# A helical minibinder against a Bacteroidota ATPase

The target was an ATPase from a Bacteroidota bacterium, possibly a single domain of it: MGTIKQEHFIKAPAEDIYNALVNPFAIELWSGYPARMSEEEGSEFEIWEGDIAGRNLKFEKNRMIQQEWYFGEQEESSVVTIWLYKEKKGTRIKLEHTHVPDSEMEEMEKGWKRYYFDALKHYFEE

The starting binder had 63 residues: QSRAENIIRYLRRNPERFPQQAERFLQDQALFDEFLDSLGAGEEAREEFRQVFREIAEQVRSQ

A model of the two together, with the target as the first chain:
């Protein structure tokens, strides 16, 4: 199992990026698919027709989101943490995704950039 | 208000991506209100959202 770490920058306020990550209507707009999501610890979520599914673990309003992502039967939970750091012209975003199965590492690394953060960036910057 | 304005701009620049969503929001008032409430949209923004979804839905029918 491996850990993915990425850093991104989006020209938008941290509050708006946070809302886009926890508001299922916003997720539908930037991802292109209906989503099940709520800003409630312990709640389950589904994005991209269930291709990404999991459970919300922790929220720090406008600053941090932490989720377990499901990869089938695993002994160790796979945990995604997204931190938002306000900067003068936008928001710096740090991603840590732990306990990713080795067979998923390459595609997950590329998918975070191509489908997740590039979509989110297009949503805010285009 | 900038959140609502950003989304309206995004919808207008990408109308081909949202025809099913536009029809859904136009046909289901409760869902549309929930969407707008989730954004904290004021009355002026609510009318602009309705208008942009109407434009998107009409584009699909003309194709």
């Amino acid at each position: 199992m491996g850990t993915i770490k990425q850093e991104h920058f989006i020209k938008a306020p941290a509050e708006d990026i946070y809302n886009a990550l926890v508001n299922p209507f916003a997720i539908e707009l930037w991802s292109g698919y209906p989503a099940r999501m709520s800003e409630e610890e312990g709640s389950e979520f589904e994005i991209w027709e269930g291709d990404i599914a999991g459970r919300n673990l922790k929220f720090e309003k406008n600053r941090m989101i932490q989720q377990e992502w499901y990869f089938g039967e695993q002994e160790e939970s796979s945990v995604v943490t997204i931190w938002l750091y306000k900067e003068k012209k936008g928001t710096r975003i740090k991603l840590e995704h732990t306990h990713v199965p080795d067979s998923e590492m390459e595609e997950m690394e590329k998918g975070w950039k191509r489908y997740y953060f590039d979509a989110l960036k297009h949503y805010f910057e285009e | 208000q900038s959140r609502a304005e950003n989304i309206i701009r995004y919808l207008r620049r990408n109308p081909e991506r949202f025809p099913q969503q536009a029809e859904r929001f136009l046909q289901d008032q409760a869902l549309f209100d929930e969407f707008l409430d989730s954004l904290g949209a004021g009355e002026e923004a609510r009318e602009e959202f309705r208008q942009v979804f109407r434009e998107i839905a009409e584009q699909v029918r003309s194709q």

## The site

The site was mostly helical, with hydrophobic side chains (Phe25, Leu29, Tyr123) flanked by acidic ones (Asp16, Glu28, Glu126). On the starting binder's helix 1, Arg3 formed a salt bridge with target Asp16, Tyr10 lay against His122 and Tyr123, and Arg13 reached Glu126. From helix 2, Phe18 met target Leu29, while Gln21 and Arg24 engaged Glu28. The binder's own Phe25 joined Leu31, Glu34 and Phe35 of helix 3 around target Phe25, and binder Ser38 hydrogen-bonded to target Asn23.

Every structure and outcome described here was predicted by computation, and none was measured.

## The polar rim at target Asp16, Glu28 and Asn23

The first variant, R3K with R17L and Q21N, ranked worse than the starting design. It could not be placed reliably on the target. Lysine kept the charge at position 3 but lacked arginine's broad hydrogen-bonding head, and the shorter Asn21 may have fallen short of target Glu28. Leu17 also removed a charge from the edge of the interface.

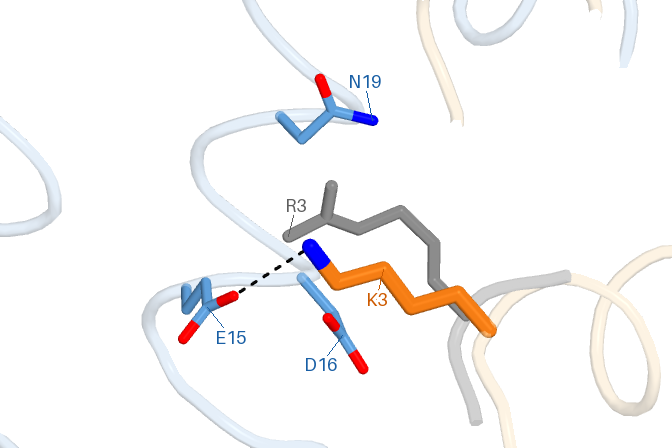
R3K near target Glu15, Asp16 and Asn19, with the old side chain gray, the new one orange and target residues blue, as in all close-ups. In every panel, a dashed line is a polar contact in that particular model; the description keeps to bonds found in a majority of the models.

For Q21D with S38E, the predicted effect was negative, again without a dependable binding pose. Both mutations replaced neutral hydrogen-bonding residues with acids. Asp21 may have been repelled by target Glu28, and Glu38 may have been too long for serine's place beside target Asn23.

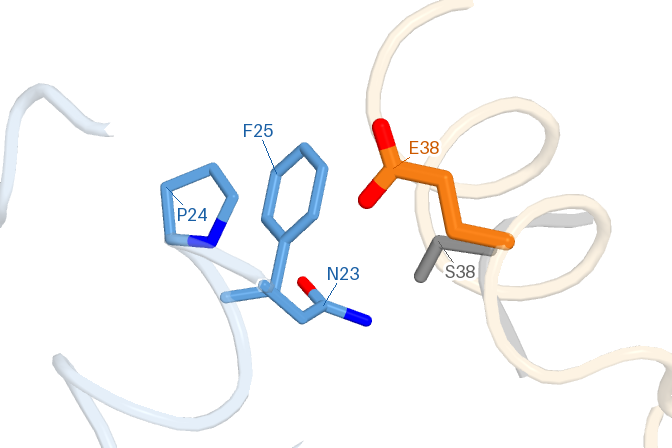
S38E laid onto the earlier design's pose, beside target Asn23, Pro24 and Phe25.

## Helices 1 and 2 along target Leu29 and Tyr123

N6R, R13N and F18L together ranked better and were carried forward. Binder Asn6 had only grazed target Asp16, whereas the longer Arg6 lay against Tyr123 and Phe124 and hydrogen-bonded to the Tyr123 backbone. Leu18 kept the contact with target Leu29 and added Gly32, and binder Tyr10 gained a hydrogen bond to the Leu29 backbone. These gains plausibly outweighed Asn13 giving up Arg13's hold on target Glu126.

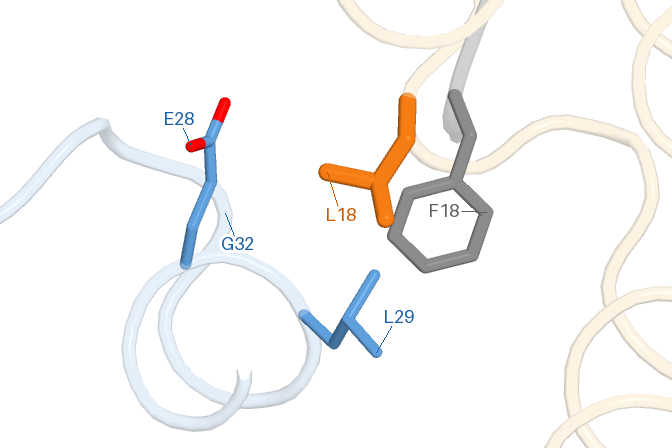
F18L beside target Glu28, Leu29 and Gly32.

Adding L18Y and Q27A made the binder more likely to bind, by the model, and this became the best design so far. Tyr18 still rested on target Leu29 and also hydrogen-bonded to its backbone, which leucine's side chain cannot do. Binder Tyr10 lost its bond to that backbone, while Arg6 gained one to target Tyr123. Position 27 had no lasting contact before or after, making Tyr18 the likelier contributor.

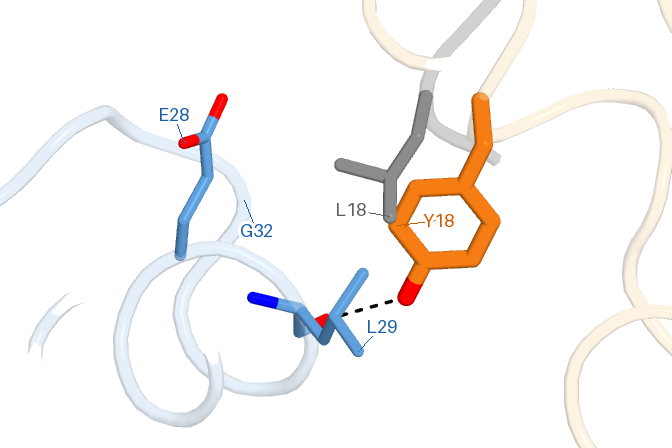
L18Y beside target Glu28, Leu29 and Gly32.

The variant with Y10F and Y18H ranked far worse. Phe10 still met target Tyr123 and added His122. His18 stayed against target Leu29 but lost the backbone hydrogen bond, perhaps because it was too short. Binder Arg6 and Ser38 also each lost a hydrogen bond, so the cost may have spread across the interface.

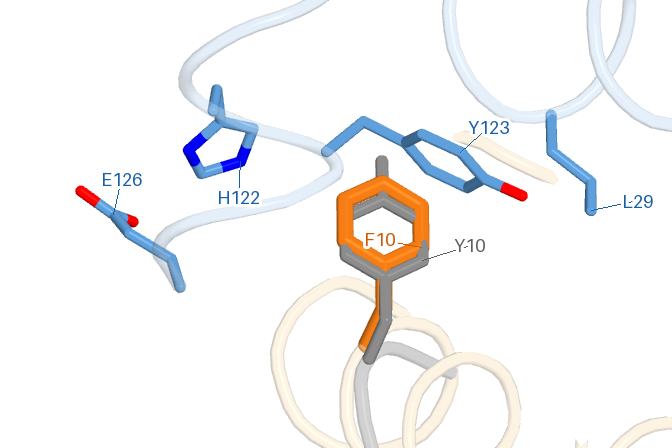
Y10F among target Leu29, His122, Tyr123 and Glu126.

R9K with R17M had a strongly negative predicted effect. Binder Arg9 had only brushed target Glu126, and Arg17 had brushed Leu29, Trp30 and His122. Neither replacement kept a steady contact. Such faint contacts hardly explain the size of the drop, though losing a positive charge near an acidic site may have contributed.

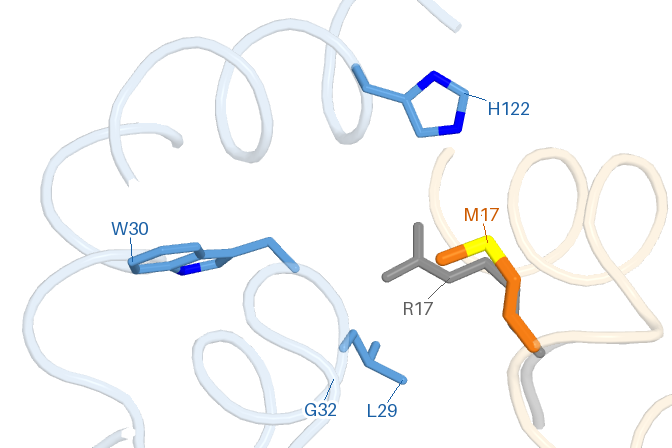
R17M near target Leu29, Trp30, Gly32 and His122.

## Contacts across the three binder helices

Combining R3S, R17E and S38M left the binder much less likely to bind, by the model, and its position on the target was uncertain. Ser3 could not replace the salt bridge to target Asp16, Glu17 reversed a charge, and Met38 lacked the hydroxyl that had engaged target Asn23. Any of these could have been responsible.

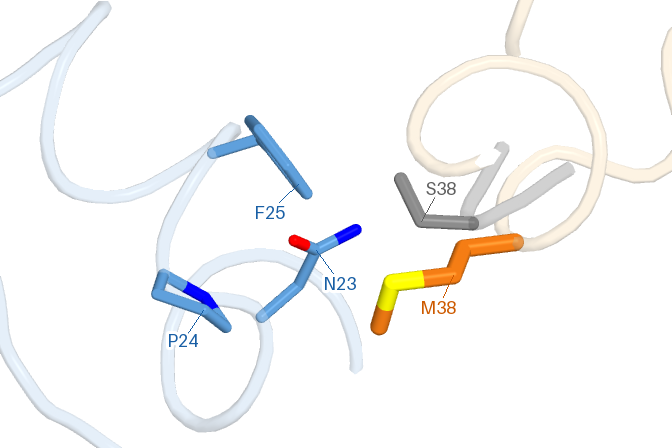
S38M laid onto the earlier design's pose, beside target Asn23, Pro24 and Phe25.

R6N, Y18F and A27Q, which restored three starting residues, ranked far worse than the best design so far. Asn6 hydrogen-bonded to target Asp16 but abandoned Tyr123 and Phe124. Phe18 kept its packing on target Leu29 but had no hydroxyl for the backbone bond, and Gln27 stayed clear of the target. The result suggested that Arg6, the Tyr18 hydroxyl or both mattered.

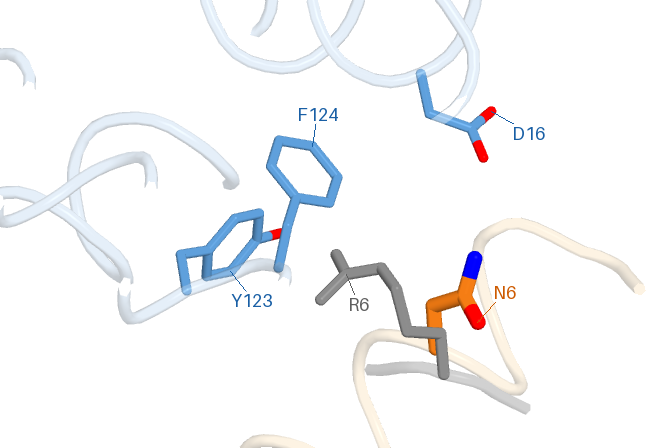
R6N near target Asp16, Tyr123 and Phe124.

The predicted effect of R3L, R24F and F25Y was heavily negative, and no trustworthy complex emerged. Replacing the arginines with hydrophobic residues removed the charged partners of target Asp16 and Glu28. Tyr25 also brought a hydroxyl into the nonpolar cluster around target Phe25, although its share of the loss was unknown.

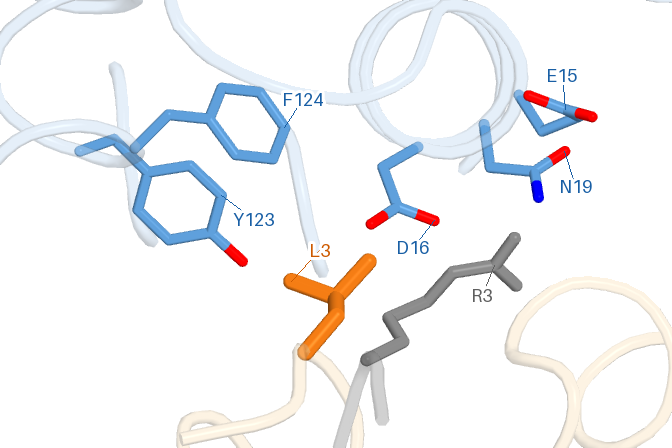
R3L near target Glu15, Asp16, Asn19, Tyr123 and Phe124.

## Target His122 to Glu126 and nearby Asp16

With Y10H and R17K the design ranked far better, and both mutations were kept. Tyr10 had simply rested on target Tyr123. His10 lay against both His122 and Tyr123 and hydrogen-bonded to the Tyr123 backbone, while binder Asn14 gained a bond to the Glu126 backbone. A compact ring with polar nitrogens seemed to suit this mix of aromatic side chains and exposed backbone. Lys17 retained the positive charge but only skimmed target His122.

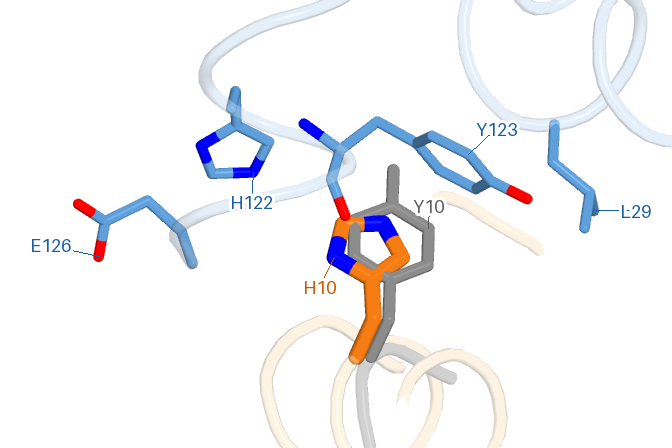
Y10H among target Leu29, His122, Tyr123 and Glu126.

R3S paired with N14H ranked far worse. Ser3 hydrogen-bonded to target Asp16 but gave up the salt bridge and the packing on Asn19. In the binder's loop, His14 kept the bond to the target's Glu126 backbone and packed on that residue, but lost Asn14's bond to His122. The new contacts apparently did not make up for the old ones.

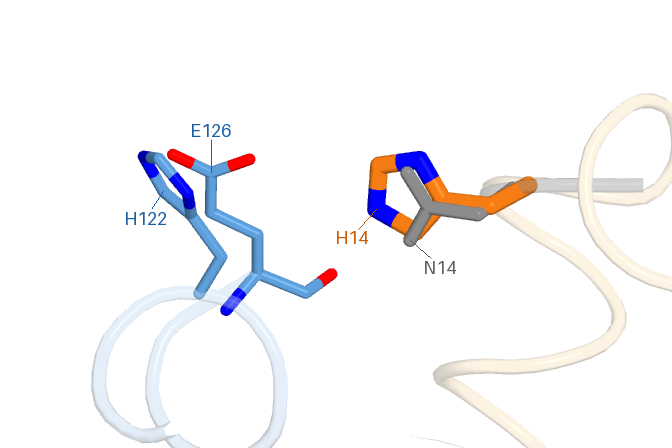
N14H beside target His122 and Glu126.

## Target Asn23, Phe25 and Asp16

By the model, E34I with S38N was far less likely to bind, and it had no well-defined pose. Binder Glu34 had lain against target Phe25, and the branched isoleucine may have fitted there less well than a flexible chain. Asn38 could in principle still hydrogen-bond to target Asn23, but it was bulkier than serine and is a poor helix former.

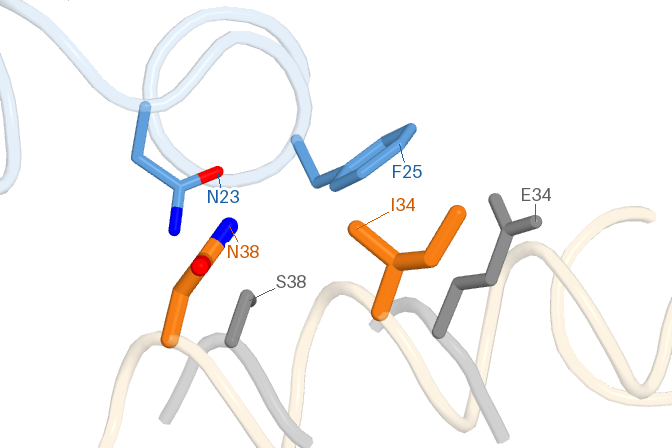
S38N and E34I beside target Asn23 and Phe25.

R3H and S38D also had a large negative predicted effect. His3 touched target Asp16, Asn19 and Phe124 but formed no salt bridge, and nearby binder Arg6 lost its hold on target Tyr123. Asp38 kept the hydrogen bond to target Asn23, so the visible losses lay in helix 1, though the added negative charge could also have hurt.

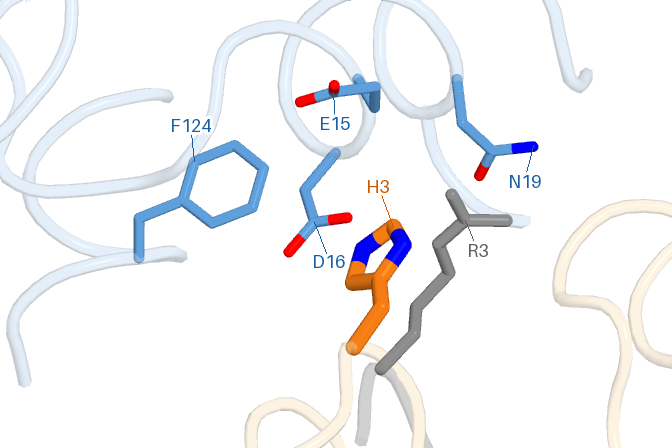
R3H near target Glu15, Asp16, Asn19 and Phe124.

The variant carrying R3I and F25W ranked far worse. Binder Trp25 spread from target Phe25 onto Glu28 and Leu29, while Ile3 merely rested on target Asp16, without the salt bridge or the Asn19 contact. Either the wider packing failed to offset that loss, or the larger ring was itself unfavorable.

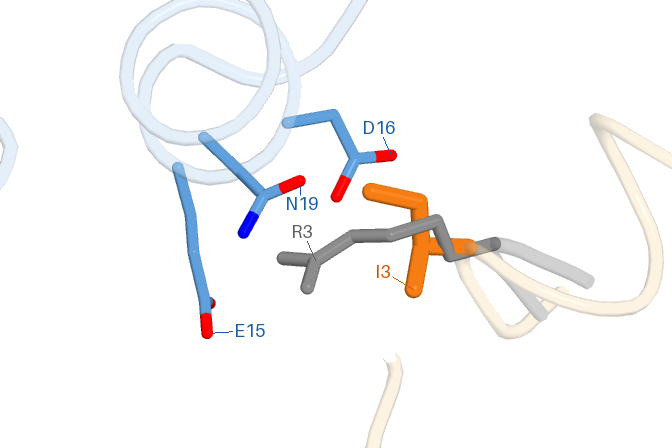
R3I near target Glu15, Asp16 and Asn19.

## The hydrophobic surface from target Tyr123 to Phe25

R6E, I7M and N13I made binding much less likely, by the model, and left the pose unresolved. All three positions had touched the target: Arg6 and Ile7 at Tyr123, and Asn13 through a hydrogen bond to the Glu126 backbone. Glu6 swapped a hydrogen-bond donor for an acid near target Asp16. Met7 changed the packing shape, and the Ile13 side chain could not hydrogen-bond.

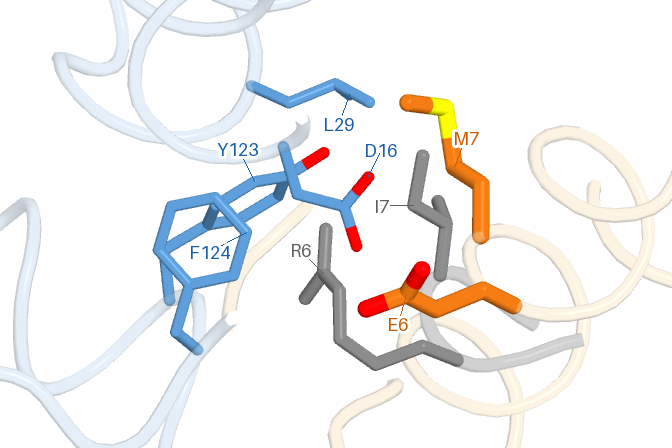
R6E and I7M near target Asp16, Leu29, Tyr123 and Phe124.

Y18L with F25V ranked far worse, with no reliable placement. Leu18 had been tolerated in an earlier design, but it removed the hydroxyl that engaged the target's Leu29 backbone. Val25 was much smaller than the ring it replaced and may have left a gap against target Phe25.

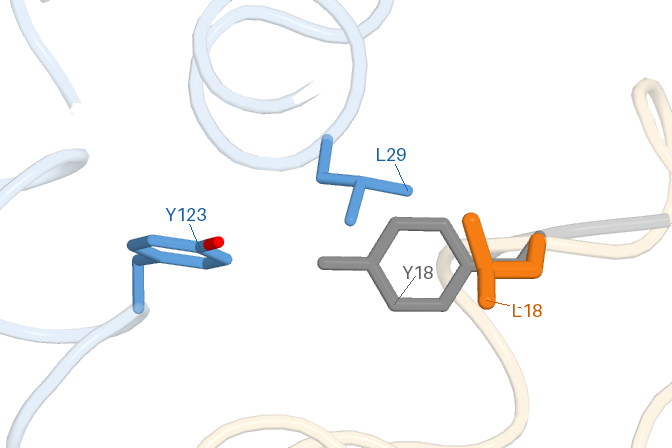
Y18L laid onto the earlier design's pose, near target Leu29 and Tyr123.

For P19A with L39F the predicted effect was positive, and both were kept. Binder Leu39 had scarcely reached target Asn23, whereas Phe39 packed against target Phe25 and Ala26, extending the hydrophobic cluster. Binder Arg24 gained contact with target Pro34, and Ser38 regained a backbone hydrogen bond to target Asn23. Position 19 stayed off the interface, though replacing proline may have affected helix 2, so the gain could not be assigned to Phe39 alone.

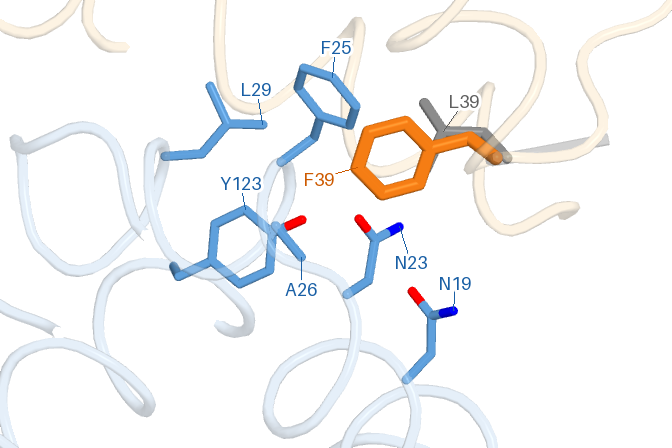
L39F among target Asn19, Asn23, Phe25, Ala26, Leu29 and Tyr123.

## The resulting complex

The best design overall carried N6R, Y10H, R13N, R17K, F18Y, P19A, Q27A and L39F. It ranked far better than the start, and its interface was predicted with confidence.

Its sequence was: QSRAERIIRHLRNNPEKYAQQAERFLADQALFDEFLDSFGAGEEAREEFRQVFREIAEQVRSQ

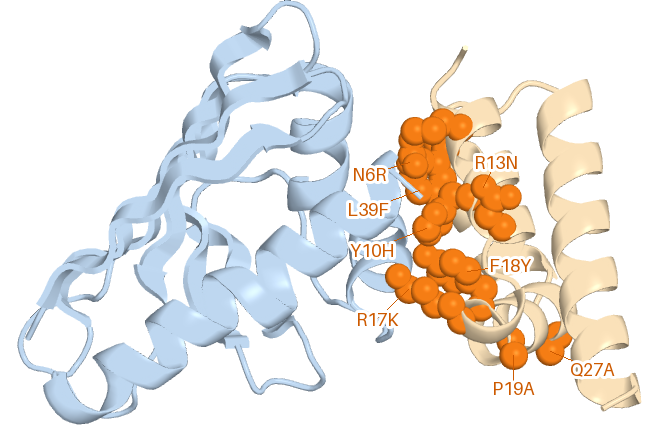
The whole final complex, with the target pale blue, the binder pale orange and side chains that differ from the start as orange spheres.

## What this target wants from a binder

The predictions favored a hydrophobic center bordered by hydrogen bonds and positive charges. Every variant changed several residues, so preferences at single positions remained inferences.

At the center, the favored binder surrounded target Phe25 with phenylalanines at 25, 35 and 39, supported by Leu31 and Glu34. Position 18 did best with tyrosine, which both packed on target Leu29 and bonded to its backbone. Along target His122 to Glu126, the predictions favored long Arg6, compact His10, and asparagines at 13 and 14, side chains able to donate hydrogen bonds to exposed backbone.

At the rim, they favored Arg3 against target Asp16, Arg24 and neutral Gln21 against Glu28, a positive residue at 17, and a small serine at 38 beside Asn23. The changes to avoid were those seen only in variants that ranked worse: any tested replacement of Arg3, Phe25 or Ser38, loss of the charge at 17 or 24, removal of the Tyr18 hydroxyl, and new acidic residues facing this already acidic site.